Substitutions in a minibinder against a helix-turn-helix transcriptional regulator

The target, a helix-turn-helix transcriptional regulator from Actinomycetota, possibly one domain of it: MNTRVVYEVRRGGDMGAAVAAARRDRGLTQAELAEQLGIDRGYLAAIETGRTNRLIEHLLRALRRLGADVTVTWPAAPSAGASRVDR

The starting minibinder, of 91 residues: MTITVRLTEDEDGNLEATATTEGITIEVVFRNRDVDPEEILLLAALLAALFRGASGDAEVVLVDEGEETTISYEDLEREAEEAADEVLRSS

In silico complex, binder last:
Amino acid sequence: MNTRVVYEVRRGGDMGAAVAAARRDRGLTQAELAEQLGIDRGYLAAIETGRTNRLIEHLLRALRRLGADVTVTWPAAPSAGASRVDR
Amino acid sequence: MTITVRLTEDEDGNLEATATTEGITIEVVFRNRDVDPEEILLLAALLAALFRGASGDAEVVLVDEGEETTISYEDLEREAEEAADEVLRSS
């Protein structure tokens, strides 16, 4: 059974925290993740440090007004060195 | 760049808008059926596109009940921002 990590996003800074947690869980540097996503490393660093543009905060406020729960999820990484037999 | 965002409904009637990029999923779960599902999809899609650093040349594919609609990032940004403004103004 695959386990999913769930990070609740309520403010723009939470999005950055979620991205950083997902990146660290995968053992990636910012440069490596930016390369995988095809985006600028400086942009990724800005997101992770919580530099929220006004649009992201605006979207999150609207979603909260509608009663939406916003989450960022990713598959949990297996423990380092662990052997997994779950499928 | 192409970003896909899918709107689905779970067995309890909750709308879920999901976008997945390299194993990271943005999921928006909504329980109130009085709100236009298109608004939820647009807002979730723009949030996902901003994660990717999308710009005016990016295309976003919106999938609702198996129907795909493609919208440019520029059009998505305009429509989603207008929807957000309306939501926040209407209280």

The site comprised a largely hydrophobic helical surface of the target and an adjoining strand. The binder's third strand paired with that strand, while its two helices lay against the helical surface. All structures and binding effects here were computed, and experiments might show otherwise. Each design was built on, and compared with, the current lead, initially the starting sequence.

1. Ala80→Leu enlarged a residue in the binder's second helix that had no lasting target contact. Predicted affinity fell sharply, and the complex could no longer be modelled with confidence. Leucine may have crowded a space suited to a methyl group, though no contacts were available to confirm this.

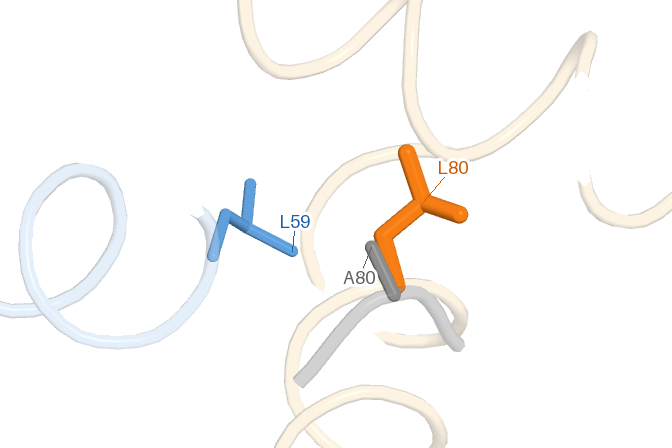
Ala80→Leu near the target's Leu59, with the old side chain gray, the new one orange and target residues blue. Only one of the repeated predictions is pictured each time, with dashes for its possible hydrogen bonds; a bond that most other predictions lack is treated as absent in the text.

2. Leu88→Val shortened a second-helix side chain that rested against the target's His58, Arg61, Ala62 and Arg65. Predicted affinity held steady. Valine kept the first three contacts and met Arg65 through a backbone hydrogen bond, so a smaller hydrophobic group apparently sufficed.

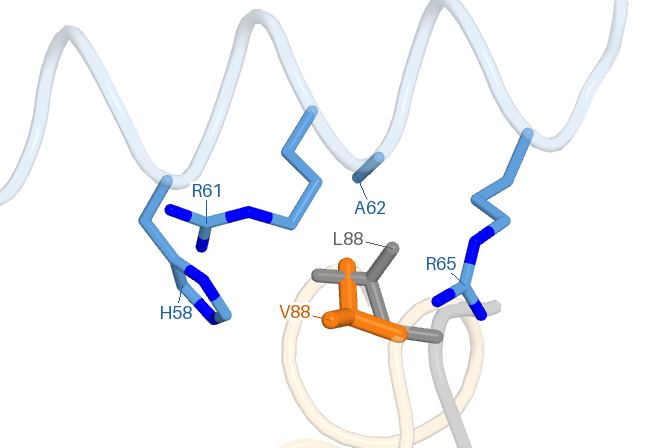
Leu88→Val with the target's His58, Arg61, Ala62 and Arg65.

3. Ile40→Leu moved the branch point of a first-helix side chain touching the target's Leu66. There was little change in predicted affinity. Leucine gave up that contact and only grazed the target's Leu63, suggesting that the original packing contributed little.

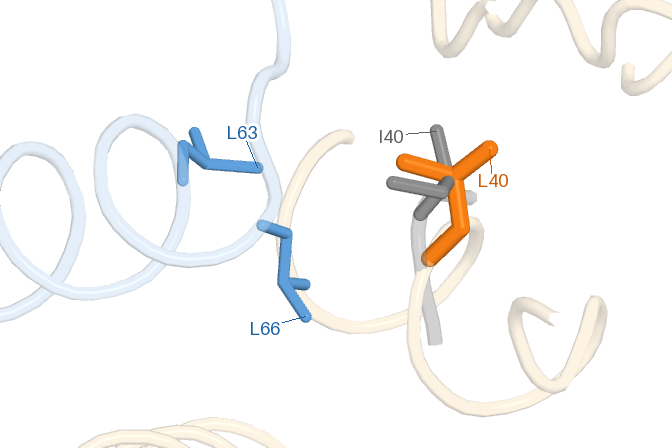
Ile40→Leu with the target's Leu63 and Leu66.

4. Glu81→Ala removed a charged side chain from the second helix, where it lay against the target's Leu55. Predicted affinity stayed about level. Alanine merely brushed the target's Leu55 and His58; a glutamate beside a leucine had probably offered little to lose.

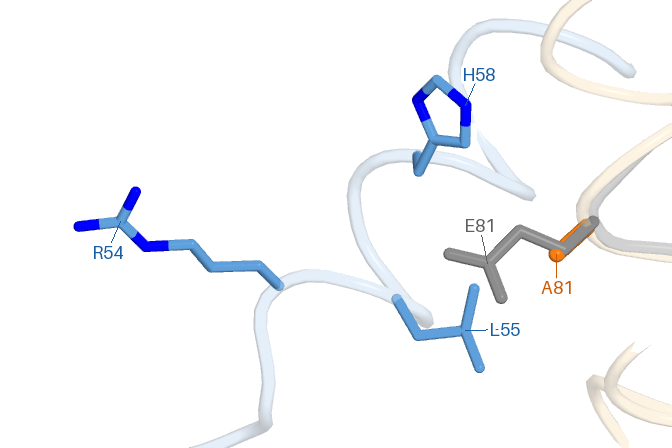
Glu81→Ala with the target's Arg54, Leu55 and His58.

5. Leu50→Phe altered a first-helix residue that touched the target's Leu55 and Ile56 and made a backbone hydrogen bond to its Tyr43. The design matched the current lead in predicted affinity. The ring kept the Tyr43 and Ile56 contacts and exchanged Leu55 for the target's Met15, Gly16, Val19 and Ile47. However, the binder's Phe51 lost Met15, and its Arg52 lost a hydrogen bond to the target's Leu37, so gains and losses may have cancelled.

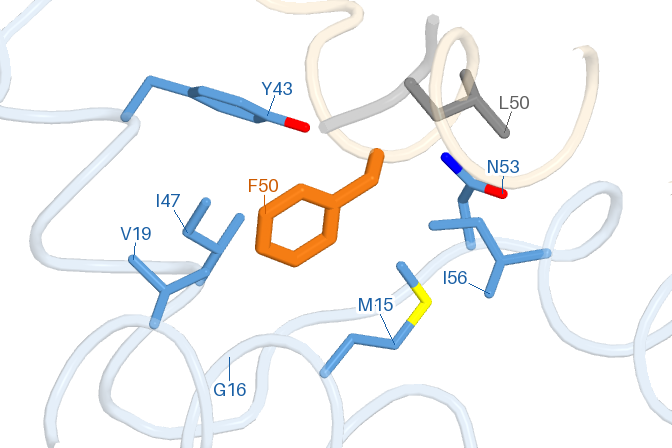
Leu50→Phe amid the target's Met15, Val19, Tyr43, Ile47 and Ile56.

6. Val87→Ile added a carbon where the second helix met the target's Ala62, Arg65 and Leu66. Predicted affinity was essentially unchanged. Isoleucine touched the same residues, suggesting that valine already covered the useful surface.

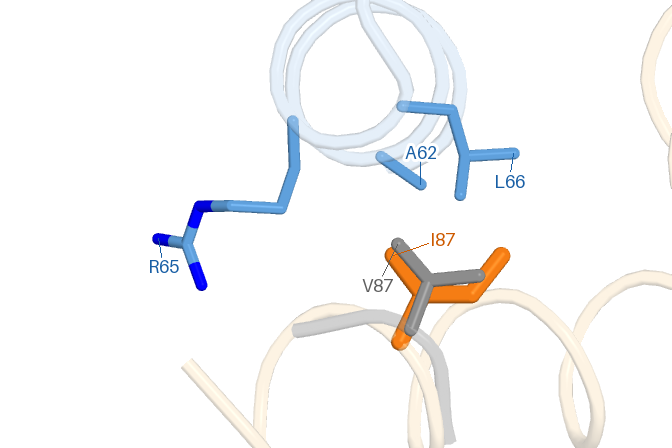
Val87→Ile with the target's Ala62, Arg65 and Leu66.

7. Ile26→Lys and Leu50→Ile were combined. Ile26, in the third strand, lightly touched the target's Met15, Thr71 and Val72, while Leu50 contacted its Tyr43, Leu55 and Ile56. Predicted affinity fell, and no reliable binding arrangement emerged. A charge in hydrophobic surroundings or a β-branched residue in the helix could have been responsible; the pair did not distinguish them.

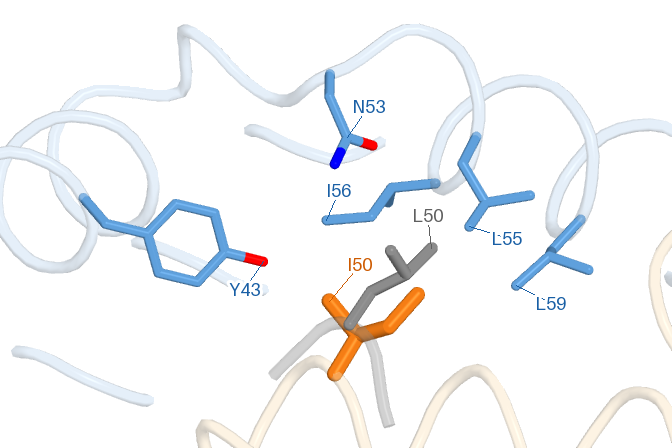
Leu50→Ile with the target's Tyr43, Leu55, Ile56 and Leu59.

8. Phe51→Val replaced a first-helix ring that lay against the target's Met15 and Val19. Predicted affinity rose, and this design became the current lead. Valine retained only Met15, and contact with the target's Leu37 shifted from the binder's Glu22 to packing by its Arg52. The smaller hydrophobic group may have let the helix settle more comfortably.

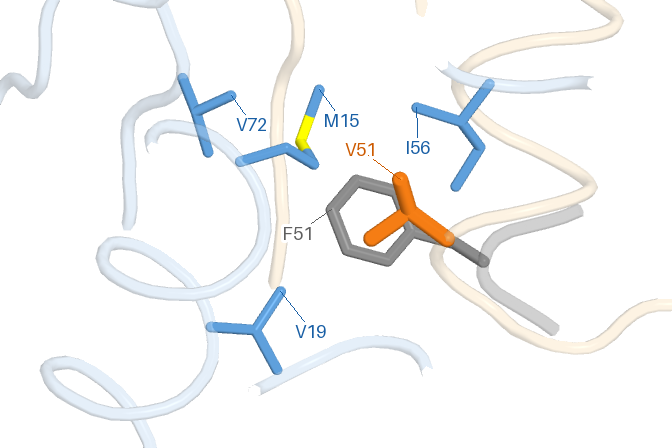
Phe51→Val with the target's Met15, Val19, Ile56 and Val72.

9. Glu27→Ser changed a third-strand residue whose backbone was hydrogen-bonded to that of the target's Thr71. A rise in predicted affinity made this the current lead. Serine preserved the bond, while the binder's Ile24 gained the target's Val72 and its Glu22 regained Arg26 and Leu37. Removing a negative charge near the target's Asp69 may have helped, but the local contacts did not explain the gain.

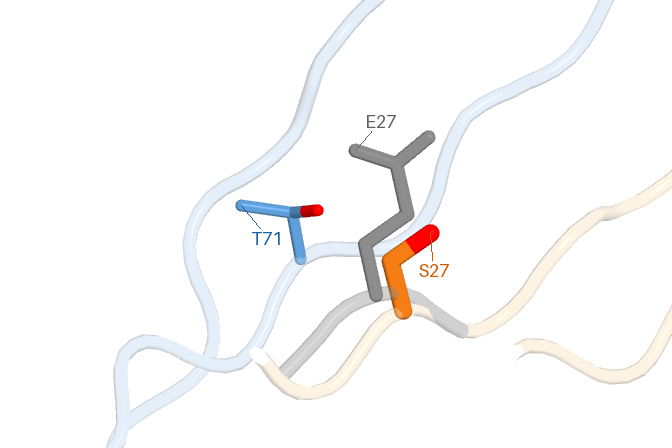
Glu27→Ser beside the target's Thr71.

10. Ile26→Asn was paired with Ser91→Ile. Ile26 grazed the target's Thr71 and Val72, and the C-terminal Ser91 both touched and hydrogen-bonded to its Arg65. Predicted affinity dropped steeply. Asparagine kept the light contacts, but Ile91 lost the hydrogen bond and the binder's Ile24 left Val72. A polar residue at 26 may have unsettled the strand, although neither substitution was tested alone.

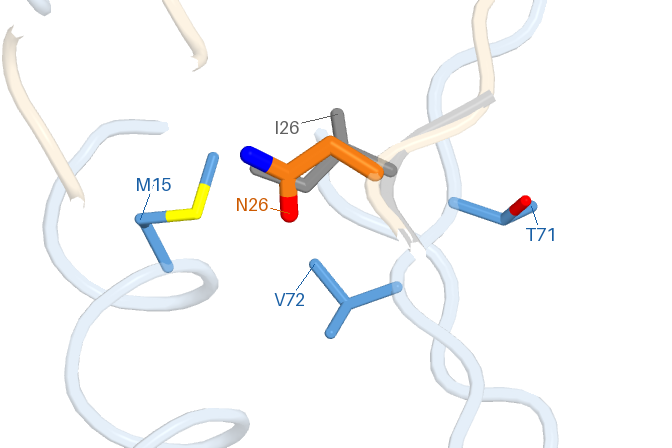
Ile26→Asn with the target's Met15, Thr71 and Val72.

11. Arg31→Lys changed the loop residue that formed a salt bridge with the target's Asp69. Predicted affinity hardly moved. Lysine only just reached Asp69, and the binder's Ser91 lost its hydrogen bond to the target's Arg65. A nearby positive charge may have been enough, or the bridge may have mattered little.

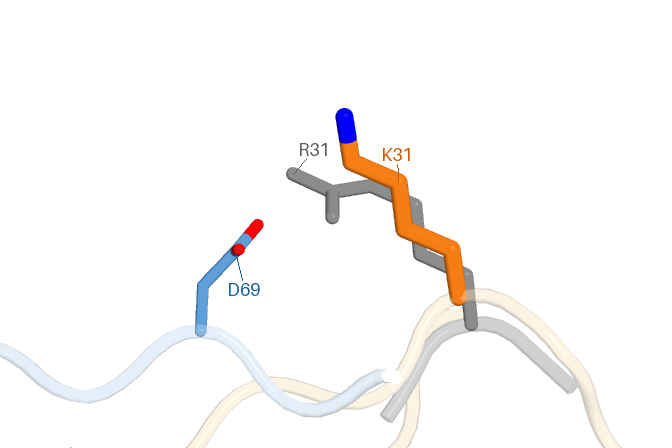
Arg31→Lys beside the target's Asp69.

12. Ile40→Ala trimmed a first-helix residue that, in the current lead, no longer had a persistent target contact. Predicted affinity rose, and the substitution was carried forward. Alanine made no lasting contact either, but the binder's Arg31 gained a backbone bond with the target's Gly67. The binder's Thr21 reached the target's Leu37 and its Ile24 moved from Val72 to Ala22, while Arg52 lost its packing and Ser91 its hydrogen bond. Since leucine had been neutral here, reduced bulk may have allowed a favorable adjustment.

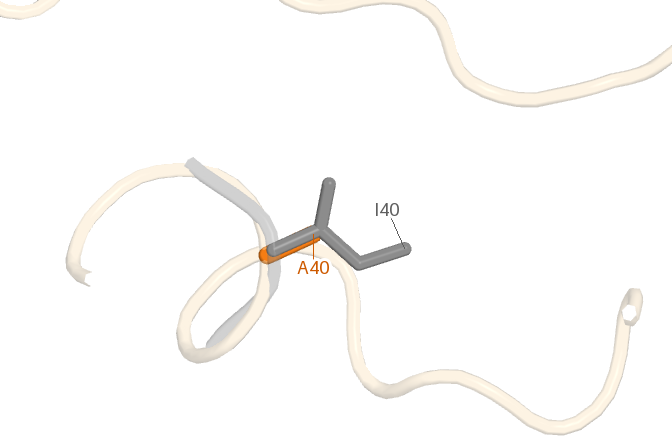
Ile40→Ala, with no target residue close enough to be drawn.

13. Glu22→Ala and Leu46→Gln were introduced together. Glu22, in a loop, touched the target's Leu37 and made a backbone hydrogen bond to its Arg26; Leu46, in the first helix, contacted its Leu55 and Leu59. The pair raised predicted affinity and became the current lead. Ala22 only skimmed its former partners, and Gln46 kept Leu59 alone. The binder's Ile24 left the target's Ala22 for Val72 and Trp74, and its Arg52 again lay against Leu37, though Thr21 and Glu77 lost contacts. This repacking may explain the gain, which could not be assigned to either substitution.

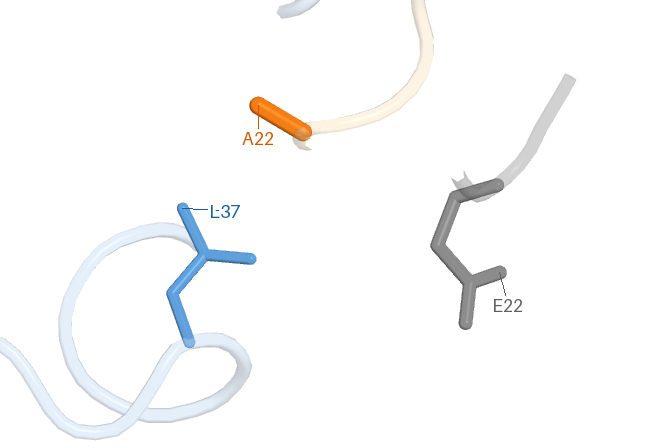
Glu22→Ala near the target's Leu37, with the old binder laid onto the new pose.

14. Arg52→Lys altered a first-helix residue that touched the target's Leu37 and hydrogen-bonded to its backbone. Predicted affinity fell. Lysine kept the packing but lost the bond. Despite new contacts around the binder's loop at 21–22, its Ile24 left the target's Val72 and Trp74, and its Leu88 left Arg65. Arginine's longer reach and guanidinium group probably suited the backbone carbonyl better.

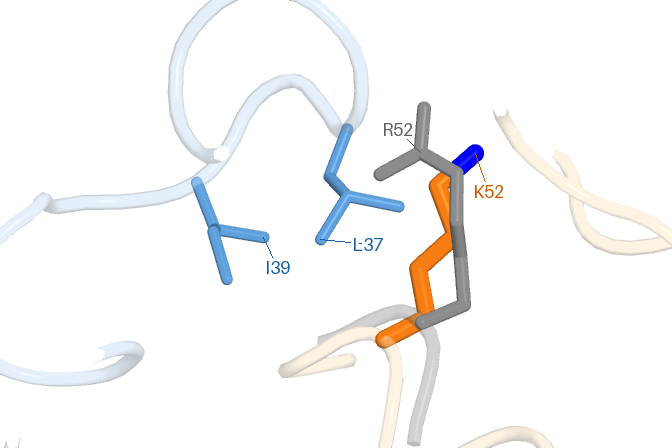
Arg52→Lys with the target's Leu37 and Ile39.

15. Ile26→Tyr put a ring into the third strand, where isoleucine lightly touched the target's Met15, Val70, Thr71 and Val72. The result was lower predicted affinity. Tyrosine pressed against Met15 and Val72, and the neighboring binder loop gained contacts, but the binder's Ile24 lost Val72 and Trp74 and its Leu47 lost the target's Leu60. The ring seemed to gain contact at its neighbors' expense. Together with the lysine and asparagine designs, this suggested a preference for a medium-sized aliphatic residue.

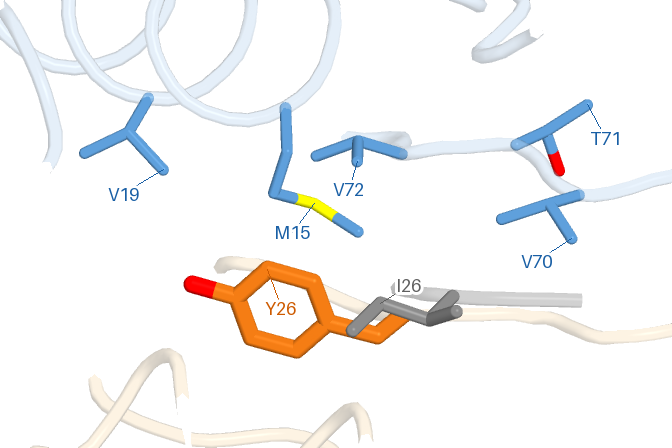
Ile26→Tyr with the target's Met15, Val19, Val70, Thr71 and Val72.

16. Leu47→Gly accompanied Glu81→Arg. Leu47, in the first helix, lay against the target's Met15, Ile56 and Leu60, whereas Glu81 by now only brushed its His58. Predicted affinity fell sharply. Neither new residue held a target contact, and the binder's Ile24 lost Trp74, although its Leu43 gained Leu59. Glycine probably left a hydrophobic cavity and weakened the helix. Position 81 had tolerated alanine, but a penalty from arginine could not be excluded.

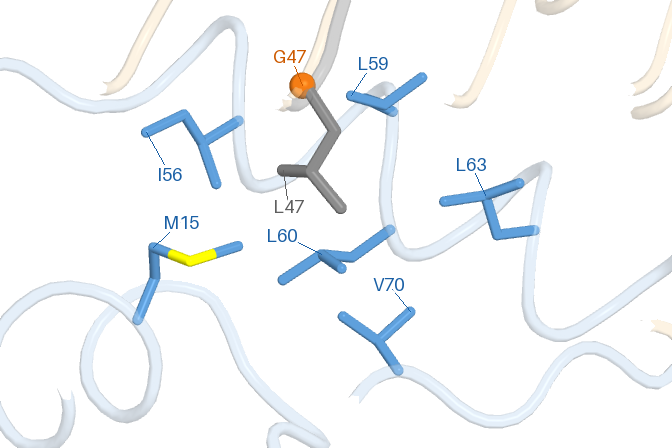
Leu47→Gly amid the target's Met15, Ile56, Leu59, Leu60, Leu63 and Val70.

Design 13 was the best overall, carrying Glu22→Ala, Glu27→Ser, Ile40→Ala, Leu46→Gln and Phe51→Val. Its predicted affinity was far above that of the start, and its interface was modelled with confidence.

Final sequence: MTITVRLTEDEDGNLEATATTAGITISVVFRNRDVDPEEALLLAAQLAALVRGASGDAEVVLVDEGEETTISYEDLEREAEEAADEVLRSS

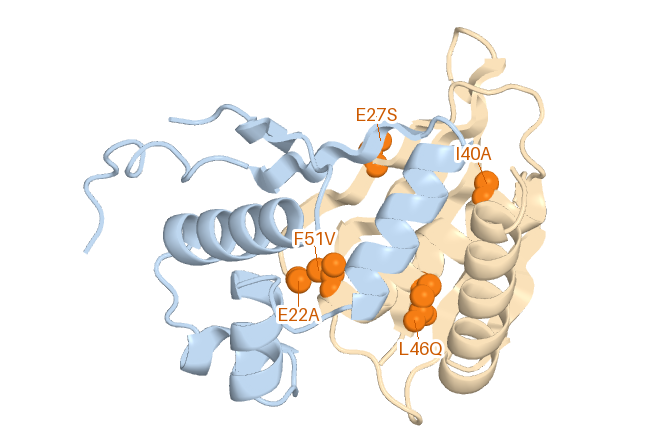
The final complex, with the target pale blue, the binder pale orange and side chains that differ from the start shown as orange spheres.

For this target, the predictions favored backbone pairing of binder residues 25, 27, 29 and 31 with the target's Thr73, Thr71, Asp69 and Gly67. Beside that pairing, the binder's hydrophobic Ile24, Val28, Phe30 and Val35 covered the target's Trp74, Val72, Val70, Ala68 and Leu66. The binder's Leu43, Leu47 and Leu50 covered the helical patch including the target's Leu55, Ile56, Leu60 and Leu63, while arginine at binder position 52 reached the backbone of its Leu37. Modest aliphatic residues at binder positions 87 and 88 sufficed around the target's Ala62 and Arg65.

The predictions also favored restraint in side-chain size: valine at binder position 51, serine at 27, alanine at 40 and 80, and isoleucine at 26, with Ala22 and Gln46 supported only as a pair. They argued against leucine at 80, tyrosine at 26 and lysine at 52. Less certainly, because the evidence came from paired substitutions, they disfavored polar residues at 26 and glycine at 47.